Side-chain variants of a minibinder against a PIN-family toxin

The site on this target, a putative PIN-family toxin component of a toxin-antitoxin system from Cyanophyceae, posed a mixed chemical problem. Its helices, strands and loops placed nonpolar side chains beside charged ones and backbone polar groups. A binder had to cover the greasy surface while leaving the polar groups either paired or in water.

Target sequence: MSPKLIVIDTNVLISAVLSPEGTARKAFNRVYQCFKIAQSYETYQELVTRIYKRKFDKYISDEEREDFLRVVKHYSQFVKVESQLEI

Starting binder, 66 residues: HPLEIVDFEDVNLDKALDRMERFLNKNQGPGMVYTLQLSSYISPKTGERVHVLRLIRDPPVRVVPQ

Predicted starting complex, target first:
């Protein structure tokens, strides 16, 4: 039986790491307990790029970034998105 | 192809999450993947913060081994 997949918008993931007691973190926690997070290489790299922006240094340490990324990767199933648009 | 948007709103975040979970358990299947967005607003009538969980149905996602 295939797991039930959900994509979490990157803005929600960033908000979850920035505010451990916030609504985005509570939603993230509920989602991974009930479902598998769908992630692509591209969305995971976007998350990595955004979470390491220096403007967040006063809110989170590099260790907190690494820990959160590990949690996300652990609860994600990596998938390939086949929609394409070329110009 | 048809885009589906479903919102779950409540001043109590846990109640909105419960409704979203029930929806997903009932309505997900092969190739049916939703994207979760989160927002809120202040009710102009009550002054209370209303949490909004938005599910957007994406095109089918093909799982490929990494």
């Amino acid at each position: 039986m295939s797991p039930k997949l959900i994509v979490i918008d990157t803005n929600v993931l960033i908000s979850a790491v920035l505010s451990p007691e916030g609504t985005a973190r509570k939603a993230f926690n509920r989602v991974y307990q009930c479902f598998k997070i769908a992630q692509s290489y591209e969305t995971y790299q976007e998350l990595v790029t955004r979470i390491y922006k220096r403007k967040f240094d006063k809110y989170i340490s590099d260790e907190e970034r690494e820990d959160f990324l590990r949690v996300v990767k652990h609860y994600s199933q990596f998938v390939k998105v086949e929609s394409q648009l070329e110009i | 192809h048809p885009l589906e948007i479903v919102d779950f709103e409540d001043v109590n975040l846990d109640k909105a999450l419960d409704r979203m979970e029930r929806f997903l358990n009932k309505n997900q299947g092969p190739g049916m993947v939703y994207t979760l967005q989160l927002s809120s607003y202040i009710s102009p009538k009550t002054g209370e913060r209303v949490h909004v969980l938005r599910l957007i149905r994406d095109p089918p996602v093909r799982v490929v081994p990494q």

All structures and binding outcomes described here were computed, and none was measured. Each step applied one or more mutations to the running best, which at first was the starting binder.

1. Mutation: L24A/Y34I | predicted binding call: weakened relative to the running best. Ala24, in the binder's helix, still touched target Phe35 as leucine had, and Ile34 in the second strand kept the backbone hydrogen bond to target Val7. Binder Val33 gained contact with target Val7, while binder Leu36 lost target Ile6. Alanine probably buried less nonpolar surface, but its effect could not be separated from the loss of the tyrosine. Neither mutation was kept.

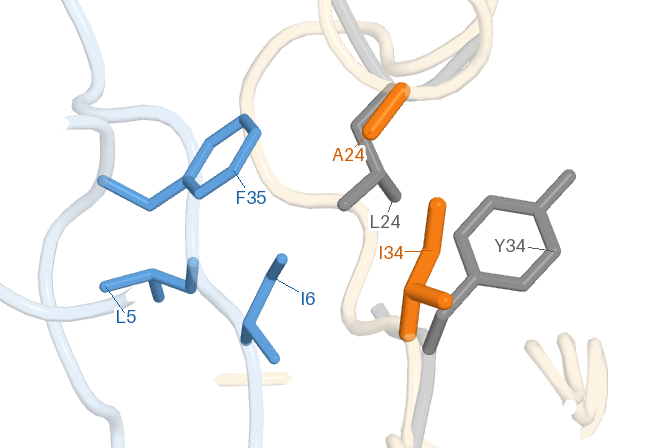
L24A/Y34I near target Leu5, Ile6 and Phe35, with old side chains in gray, new ones in orange and target residues in blue. Here and below, any dashes link polar atoms that lie close in one sampled model; the text follows the consensus of the predictions, so the two can differ.

2. Relative to the running best, Q28L made the modelled interaction with the target stronger. Gln28, in the loop after the binder's helix, had rested against target Lys4 and hydrogen-bonded to the backbone of target Leu5. Leucine gave up that bond and nestled among target Lys4, Leu5 and Phe35. Binder Leu24 also reached target Ile6, which binder Leu36 released, and binder Gln66 gained target Val79. Covering this largely nonpolar patch appeared to be worth more than the hydrogen bond. Q28L was carried forward.

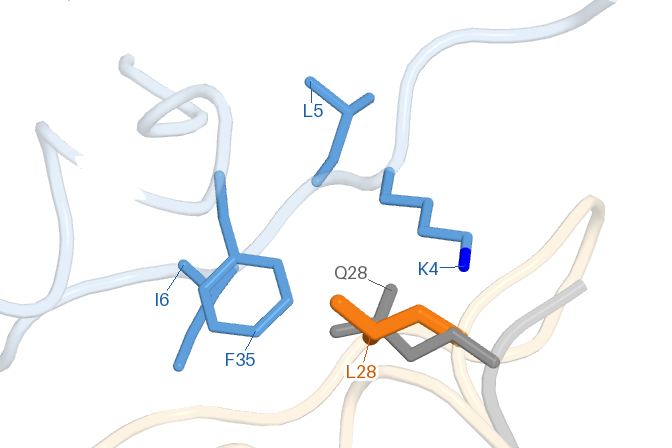
Q28L with target Lys4, Leu5, Ile6 and Phe35.

3. Scoring D14P/D18R suggested poorer predicted binding to the target. Asp14 and Asp18, a turn apart on the binder's helix, had each formed a salt bridge with target Arg30, and neither replacement held a lasting contact. Arginine brought a like charge toward that residue, and proline may have disturbed the helix, so either could have contributed. The pair was set aside.

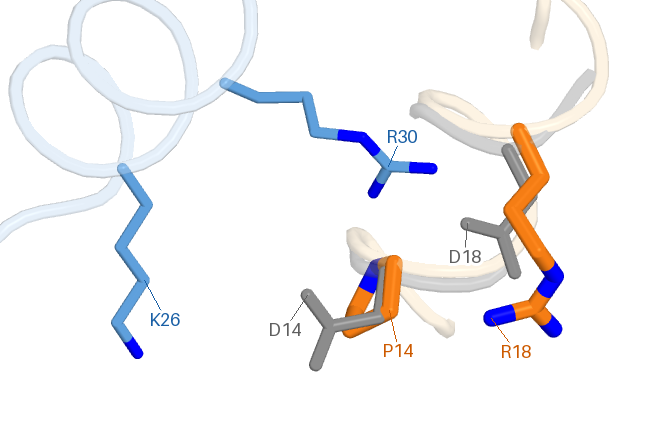
D14P/D18R with target Lys26 and Arg30.

4. Introducing L17E/Q66R into the binder greatly decreased its predicted affinity. Leu17 in the binder's helix had lain against target Ala27 and Arg30; glutamate formed a salt bridge with the arginine but left the alanine. At the binder's C-terminus, Gln66 had packed against and hydrogen-bonded to target Phe78 and Val79, whereas arginine found no stable partner. The backbone bonds from binder Arg62 and Val64 to target Glu82 and Lys80 also disappeared, as did the bridge from binder Asp14 to target Arg30. A charge in a nonpolar position and a loosened terminal strand were both plausible costs. Neither mutation was retained.

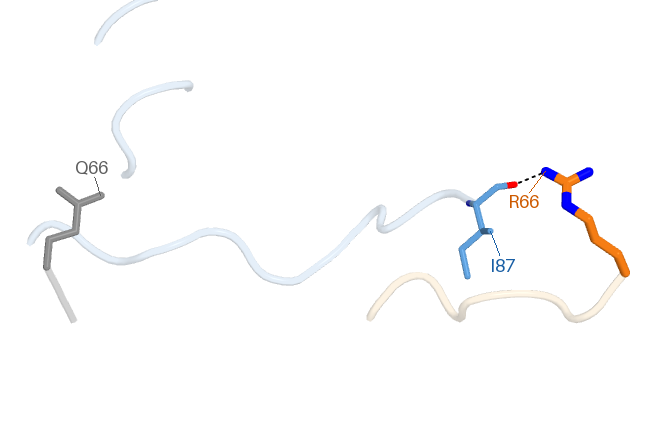
Q66R with target Ile87, the old binder laid onto the new pose.

5. Mutation: E21D/L38F | predicted binding call: greatly weakened relative to the running best. From the binder's helix, Glu21 had bridged to target Arg30 while lying against target Cys34 and Phe35. Aspartate, a methylene shorter, lost the bridge and only grazed those neighbours. Binder Asn25 lost its hold on target Lys4 and Phe35, and binder Leu28 lost target Leu5. In the binder's second strand, Phe38 met target Thr23 and Ala24 just as leucine had. The contacts pointed toward the shortened acid, although the bulkier ring could not be excluded. The running best stood.

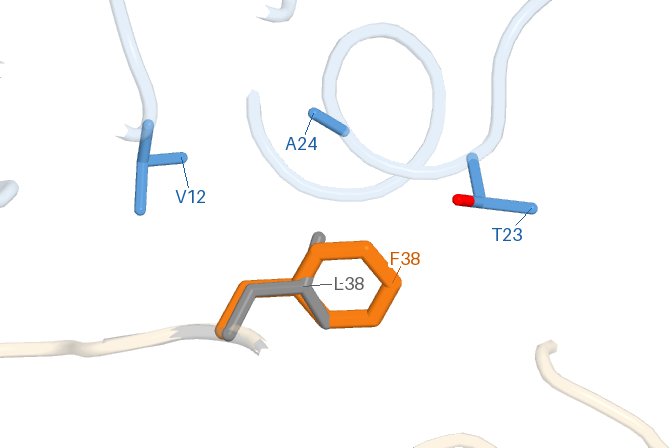
L38F with target Val12, Thr23 and Ala24.

6. Relative to the running best, L24K/Y34V made the computed interaction much weaker. Binder Lys24 kept target Phe35, exchanged target Ile6 for Lys4, and hydrogen-bonded to the backbone of target Cys34. Binder Val34 added a backbone bond to target Leu5 and touched target Ile6. Some packing was gained nearby, but binder Asp14, Glu21 and Asn25 lost links to target Arg30, Phe35 and Lys4, respectively. The new contacts may not have repaid the cost of placing a charge in a nonpolar patch. As in step 1, however, the tyrosine was replaced at the same time. Both mutations were dropped.

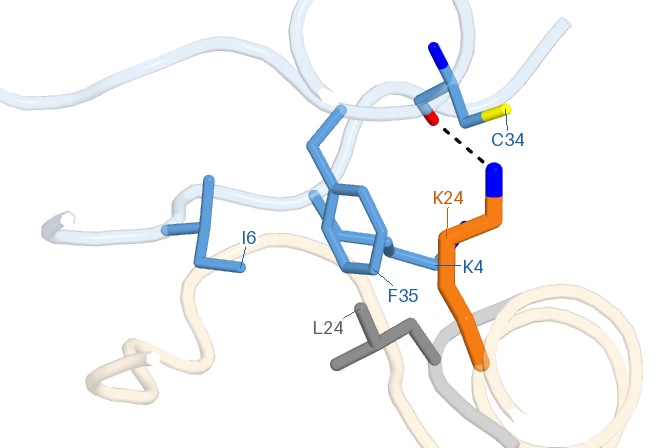
L24K with target Lys4, Ile6, Cys34 and Phe35.

7. Scoring V64T/P65V suggested essentially unchanged predicted binding. In the binder's fourth strand, Thr64 preserved the backbone hydrogen bond to target Lys80. Binder Pro65 had only brushed target Gln77, Phe78 and Val79, while valine settled against Gln77. Binder Arg62 gained packing with target Glu82 and binder Gln66 lost it with target Phe78, so small changes may have cancelled. The pair was not adopted.

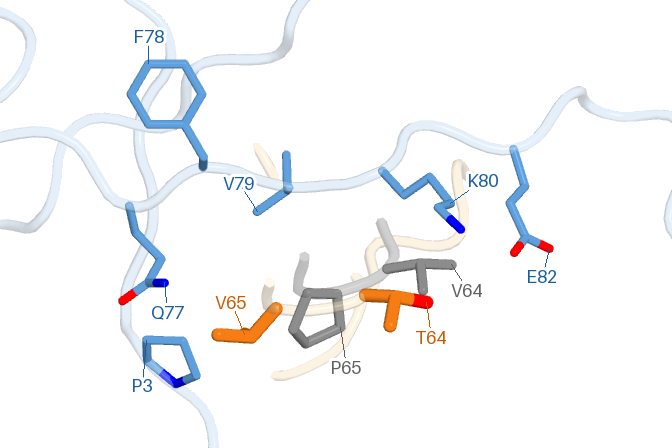
V64T/P65V with target Gln77, Phe78, Val79, Lys80 and Glu82.

8. Introducing L13I/P60G into the binder increased its predicted affinity. In the binder's helix, Ile13 kept target Thr23 but no longer reached target Lys26. In the loop before the fourth strand, Gly60 lost proline's backbone bond to target Gln84. Elsewhere, binder Leu28 gained a backbone bond to target Lys4 and traded target Phe35 for Ile6, and binder Val33 gained target Leu5. Binder Asp14 parted from target Arg30, and binder Thr35 from target Asp9. The mutated residues' own contacts did not explain the gain, which may have come from a better fit along the target's N-terminal strand. Both mutations were carried forward with Q28L.

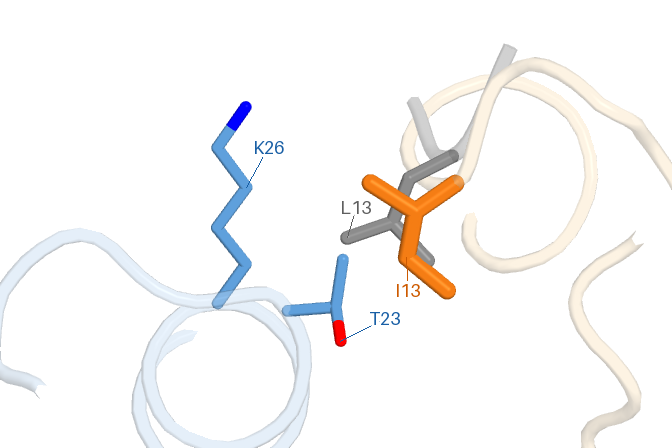
L13I with target Thr23 and Lys26.

9. Mutation: D14W | predicted binding call: about unchanged relative to the running best. Binder Asp14, by now in a salt bridge with target Lys26, gave way to a tryptophan that leaned on the same lysine. Either the packing replaced the ion pair or that pair had contributed little. Aspartate stayed.

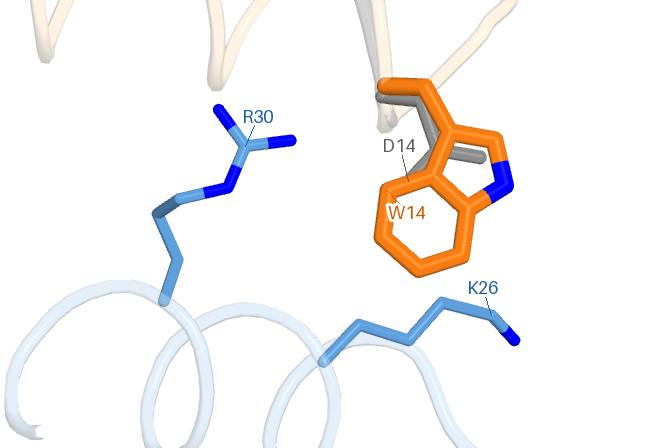
D14W with target Lys26 and Arg30.

10. Relative to the running best, D18N made the modelled interaction neither clearly stronger nor weaker. The salt bridge from binder Asp18 to target Arg30 became a hydrogen bond. A neutral polar partner seemed sufficient, perhaps because binder Glu21 still supplied a countercharge. The mutation was not kept.

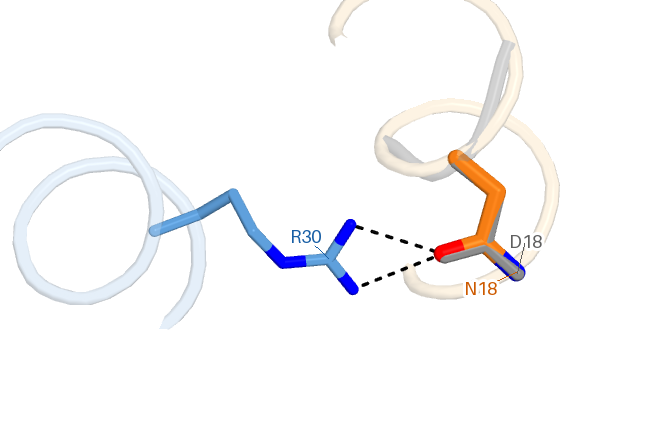
D18N with target Arg30.

11. Scoring E9R/Q37V suggested little change in predicted binding. Position 9, in the binder's first strand, had no persistent target contact with either charge. In the second strand, Val37 rested against target Asp9 as glutamine had, which implied that this contact did not need the amide. Neither mutation was carried forward.

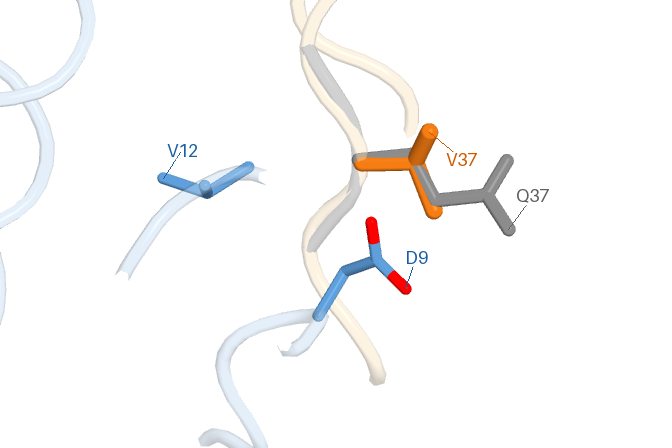
Q37V with target Asp9 and Val12.

12. Introducing R62K/Q66I into the binder left its predicted affinity about the same. Lys62 in the binder's fourth strand retained the backbone bond to target Glu82 and the contact with target Gln84. Binder Ile66 kept the backbone bond to target Phe78 and extended its packing from Phe78 and Val79 to Lys80. Main-chain pairing survived and probably mattered more than these side chains. The running best remained in place.

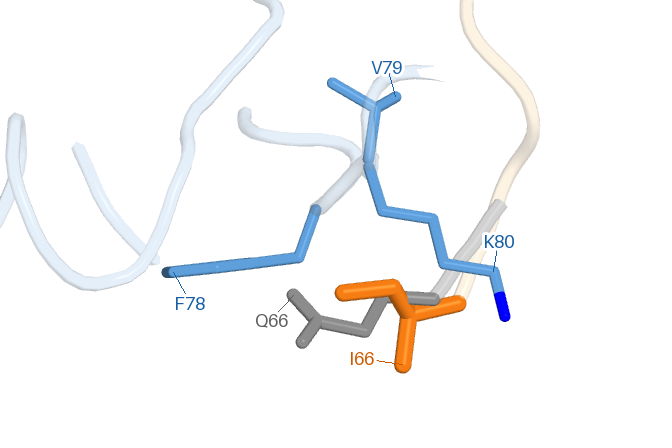
Q66I with target Phe78, Val79 and Lys80.

13. Mutation: V64A | predicted binding call: effectively unchanged relative to the running best. Binder Ala64 stopped packing against target Lys80 but kept the backbone bond to it and still touched target Glu82. Valine's extra methyl groups apparently added little. The mutation was not adopted.

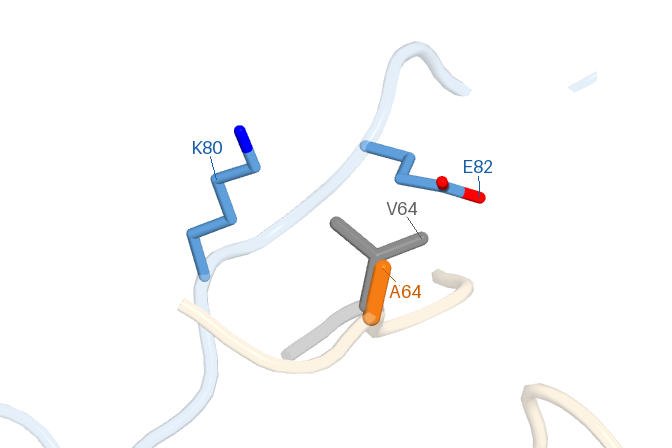
V64A with target Lys80 and Glu82.

14. Relative to the running best, V33W made the computed interaction weaker. Val33, just before the binder's second strand, had fitted against target Leu5, Ile6 and Val7. Tryptophan lost Ile6, and binder Leu28 lost its backbone bond to target Lys4 and its packing with target Leu5. The indole was probably too large for this spot and shifted the neighbouring loop. Valine was retained.

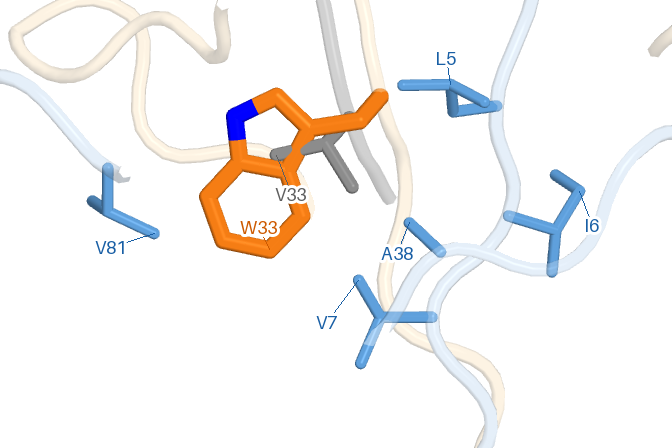
V33W with target Leu5, Ile6, Val7, Ala38 and Val81.

15. Scoring D14E suggested much the same predicted binding. The longer acid on the binder's helix moved its salt bridge from target Lys26 to target Arg30. Either basic partner seemed to serve, consistent with the tolerance seen in step 9. The mutation was set aside.

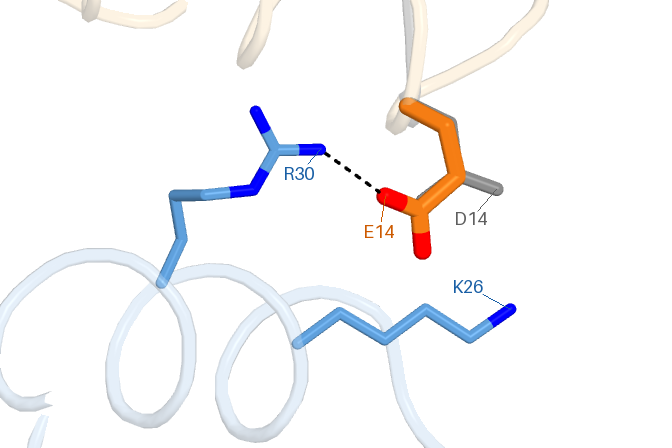
D14E with target Lys26 and Arg30.

16. Introducing L28F/Q66F into the binder left its expected affinity roughly unchanged. Binder Phe28 still covered target Lys4, Leu5 and Ile6, though without the backbone bond to Lys4. Binder Phe66 kept glutamine's contacts and added target Lys80. Binder Asn25 and Tyr34 gained hydrogen bonds to target Lys4 and Leu5, respectively, while Asn25 lost target Phe35 and binder Val33 lost target Ile6 and Val7. The rings appeared to redistribute contacts without net benefit, and neither was kept.

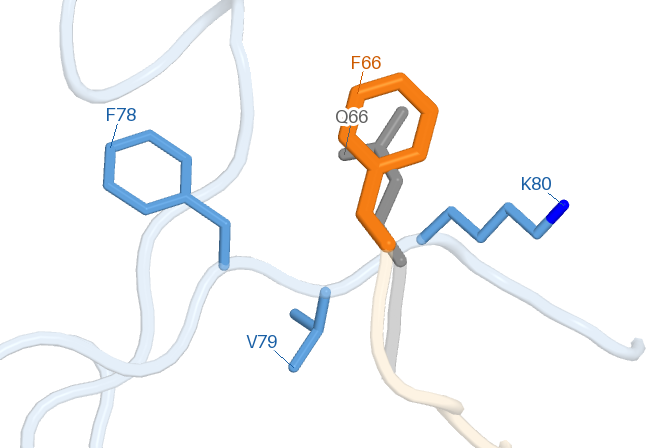
Q66F with target Phe78, Val79 and Lys80.

17. Mutation: R62W | predicted binding call: about unchanged relative to the running best. Binder Trp62 held the backbone bond to target Glu82 and spread across target Glu82, Ser83 and Gln84, where arginine had packed only against Gln84. Binder Val61 lost target Val81. Covering this polar stretch probably offered little, or was offset by that loss. Arginine stayed.

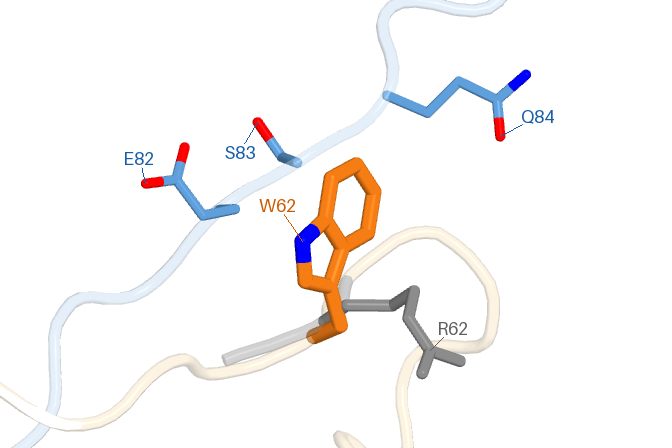
R62W with target Glu82, Ser83 and Gln84.

18. Relative to the running best, V64T made the modelled interaction neither appreciably stronger nor weaker. Binder Thr64 kept the backbone bond to target Lys80 but lost valine's packing with target Lys80 and Glu82. Binder Pro65 gained target Gln77, and binder Val61 lost target Val81. As in steps 7 and 13, this position seemed to act mainly through its backbone. The mutation was not carried forward.

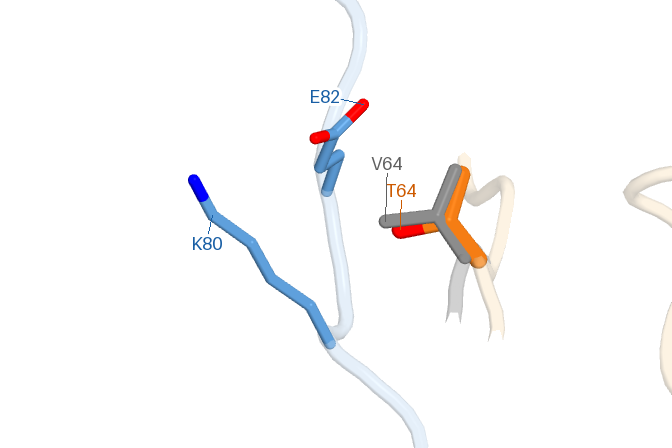
V64T with target Lys80 and Glu82.

The best design overall was the one from step 8, carrying L13I/Q28L/P60G. Its predicted binding ranked far above that of the starting binder, and its interface was modelled with confidence.

Final binder sequence: HPLEIVDFEDVNIDKALDRMERFLNKNLGPGMVYTLQLSSYISPKTGERVHVLRLIRDPGVRVVPQ

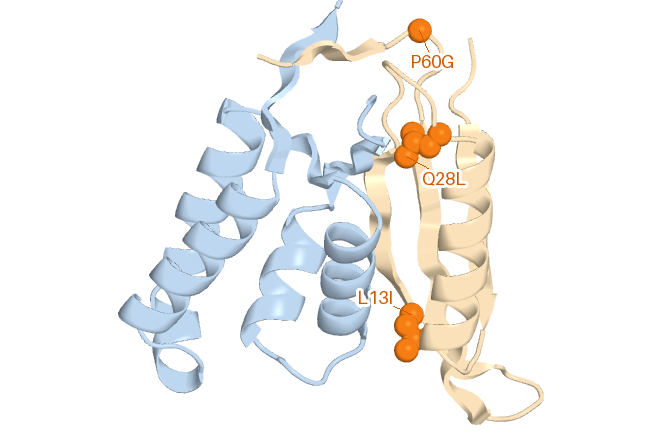
The whole final complex, with the target in pale blue, the binder in pale orange and the side chains that differ from the start as orange spheres.

The predictions favored nonpolar side chains at binder positions 24, 28 and 33, covering the target's Lys4 to Val7 strand and nearby Phe35. Leucine at 28 was the only improvement isolated by a single mutation, and phenylalanine there was tolerated in a pair. Valine suited position 33 better than tryptophan. Binder Ile13 and Gly60 were favored together, with their separate roles unresolved.

Along the binder's helix, the preferred arrangement placed Leu17 against target Ala27 and Arg30, with the long acid Glu21 reaching that arginine. Position 18 could meet it with either an acid or an amide, and position 14 accepted aspartate, glutamate or tryptophan. Backbone pairing completed the interface: binder Tyr34 and Leu36 with target Val7 and Asp9, and binder positions 62, 64 and 66 with target Glu82, Lys80 and Phe78. Those C-terminal positions accepted varied side chains wherever the pairing survived.

The predictions argued against great bulk at binder position 33. On the less certain evidence of paired mutations, they also disfavored a charge at 17 or 24, shorter side chains at 21 or 24, proline at 14, arginine at 18 or 66, β-branched residues at 34 and phenylalanine at 38.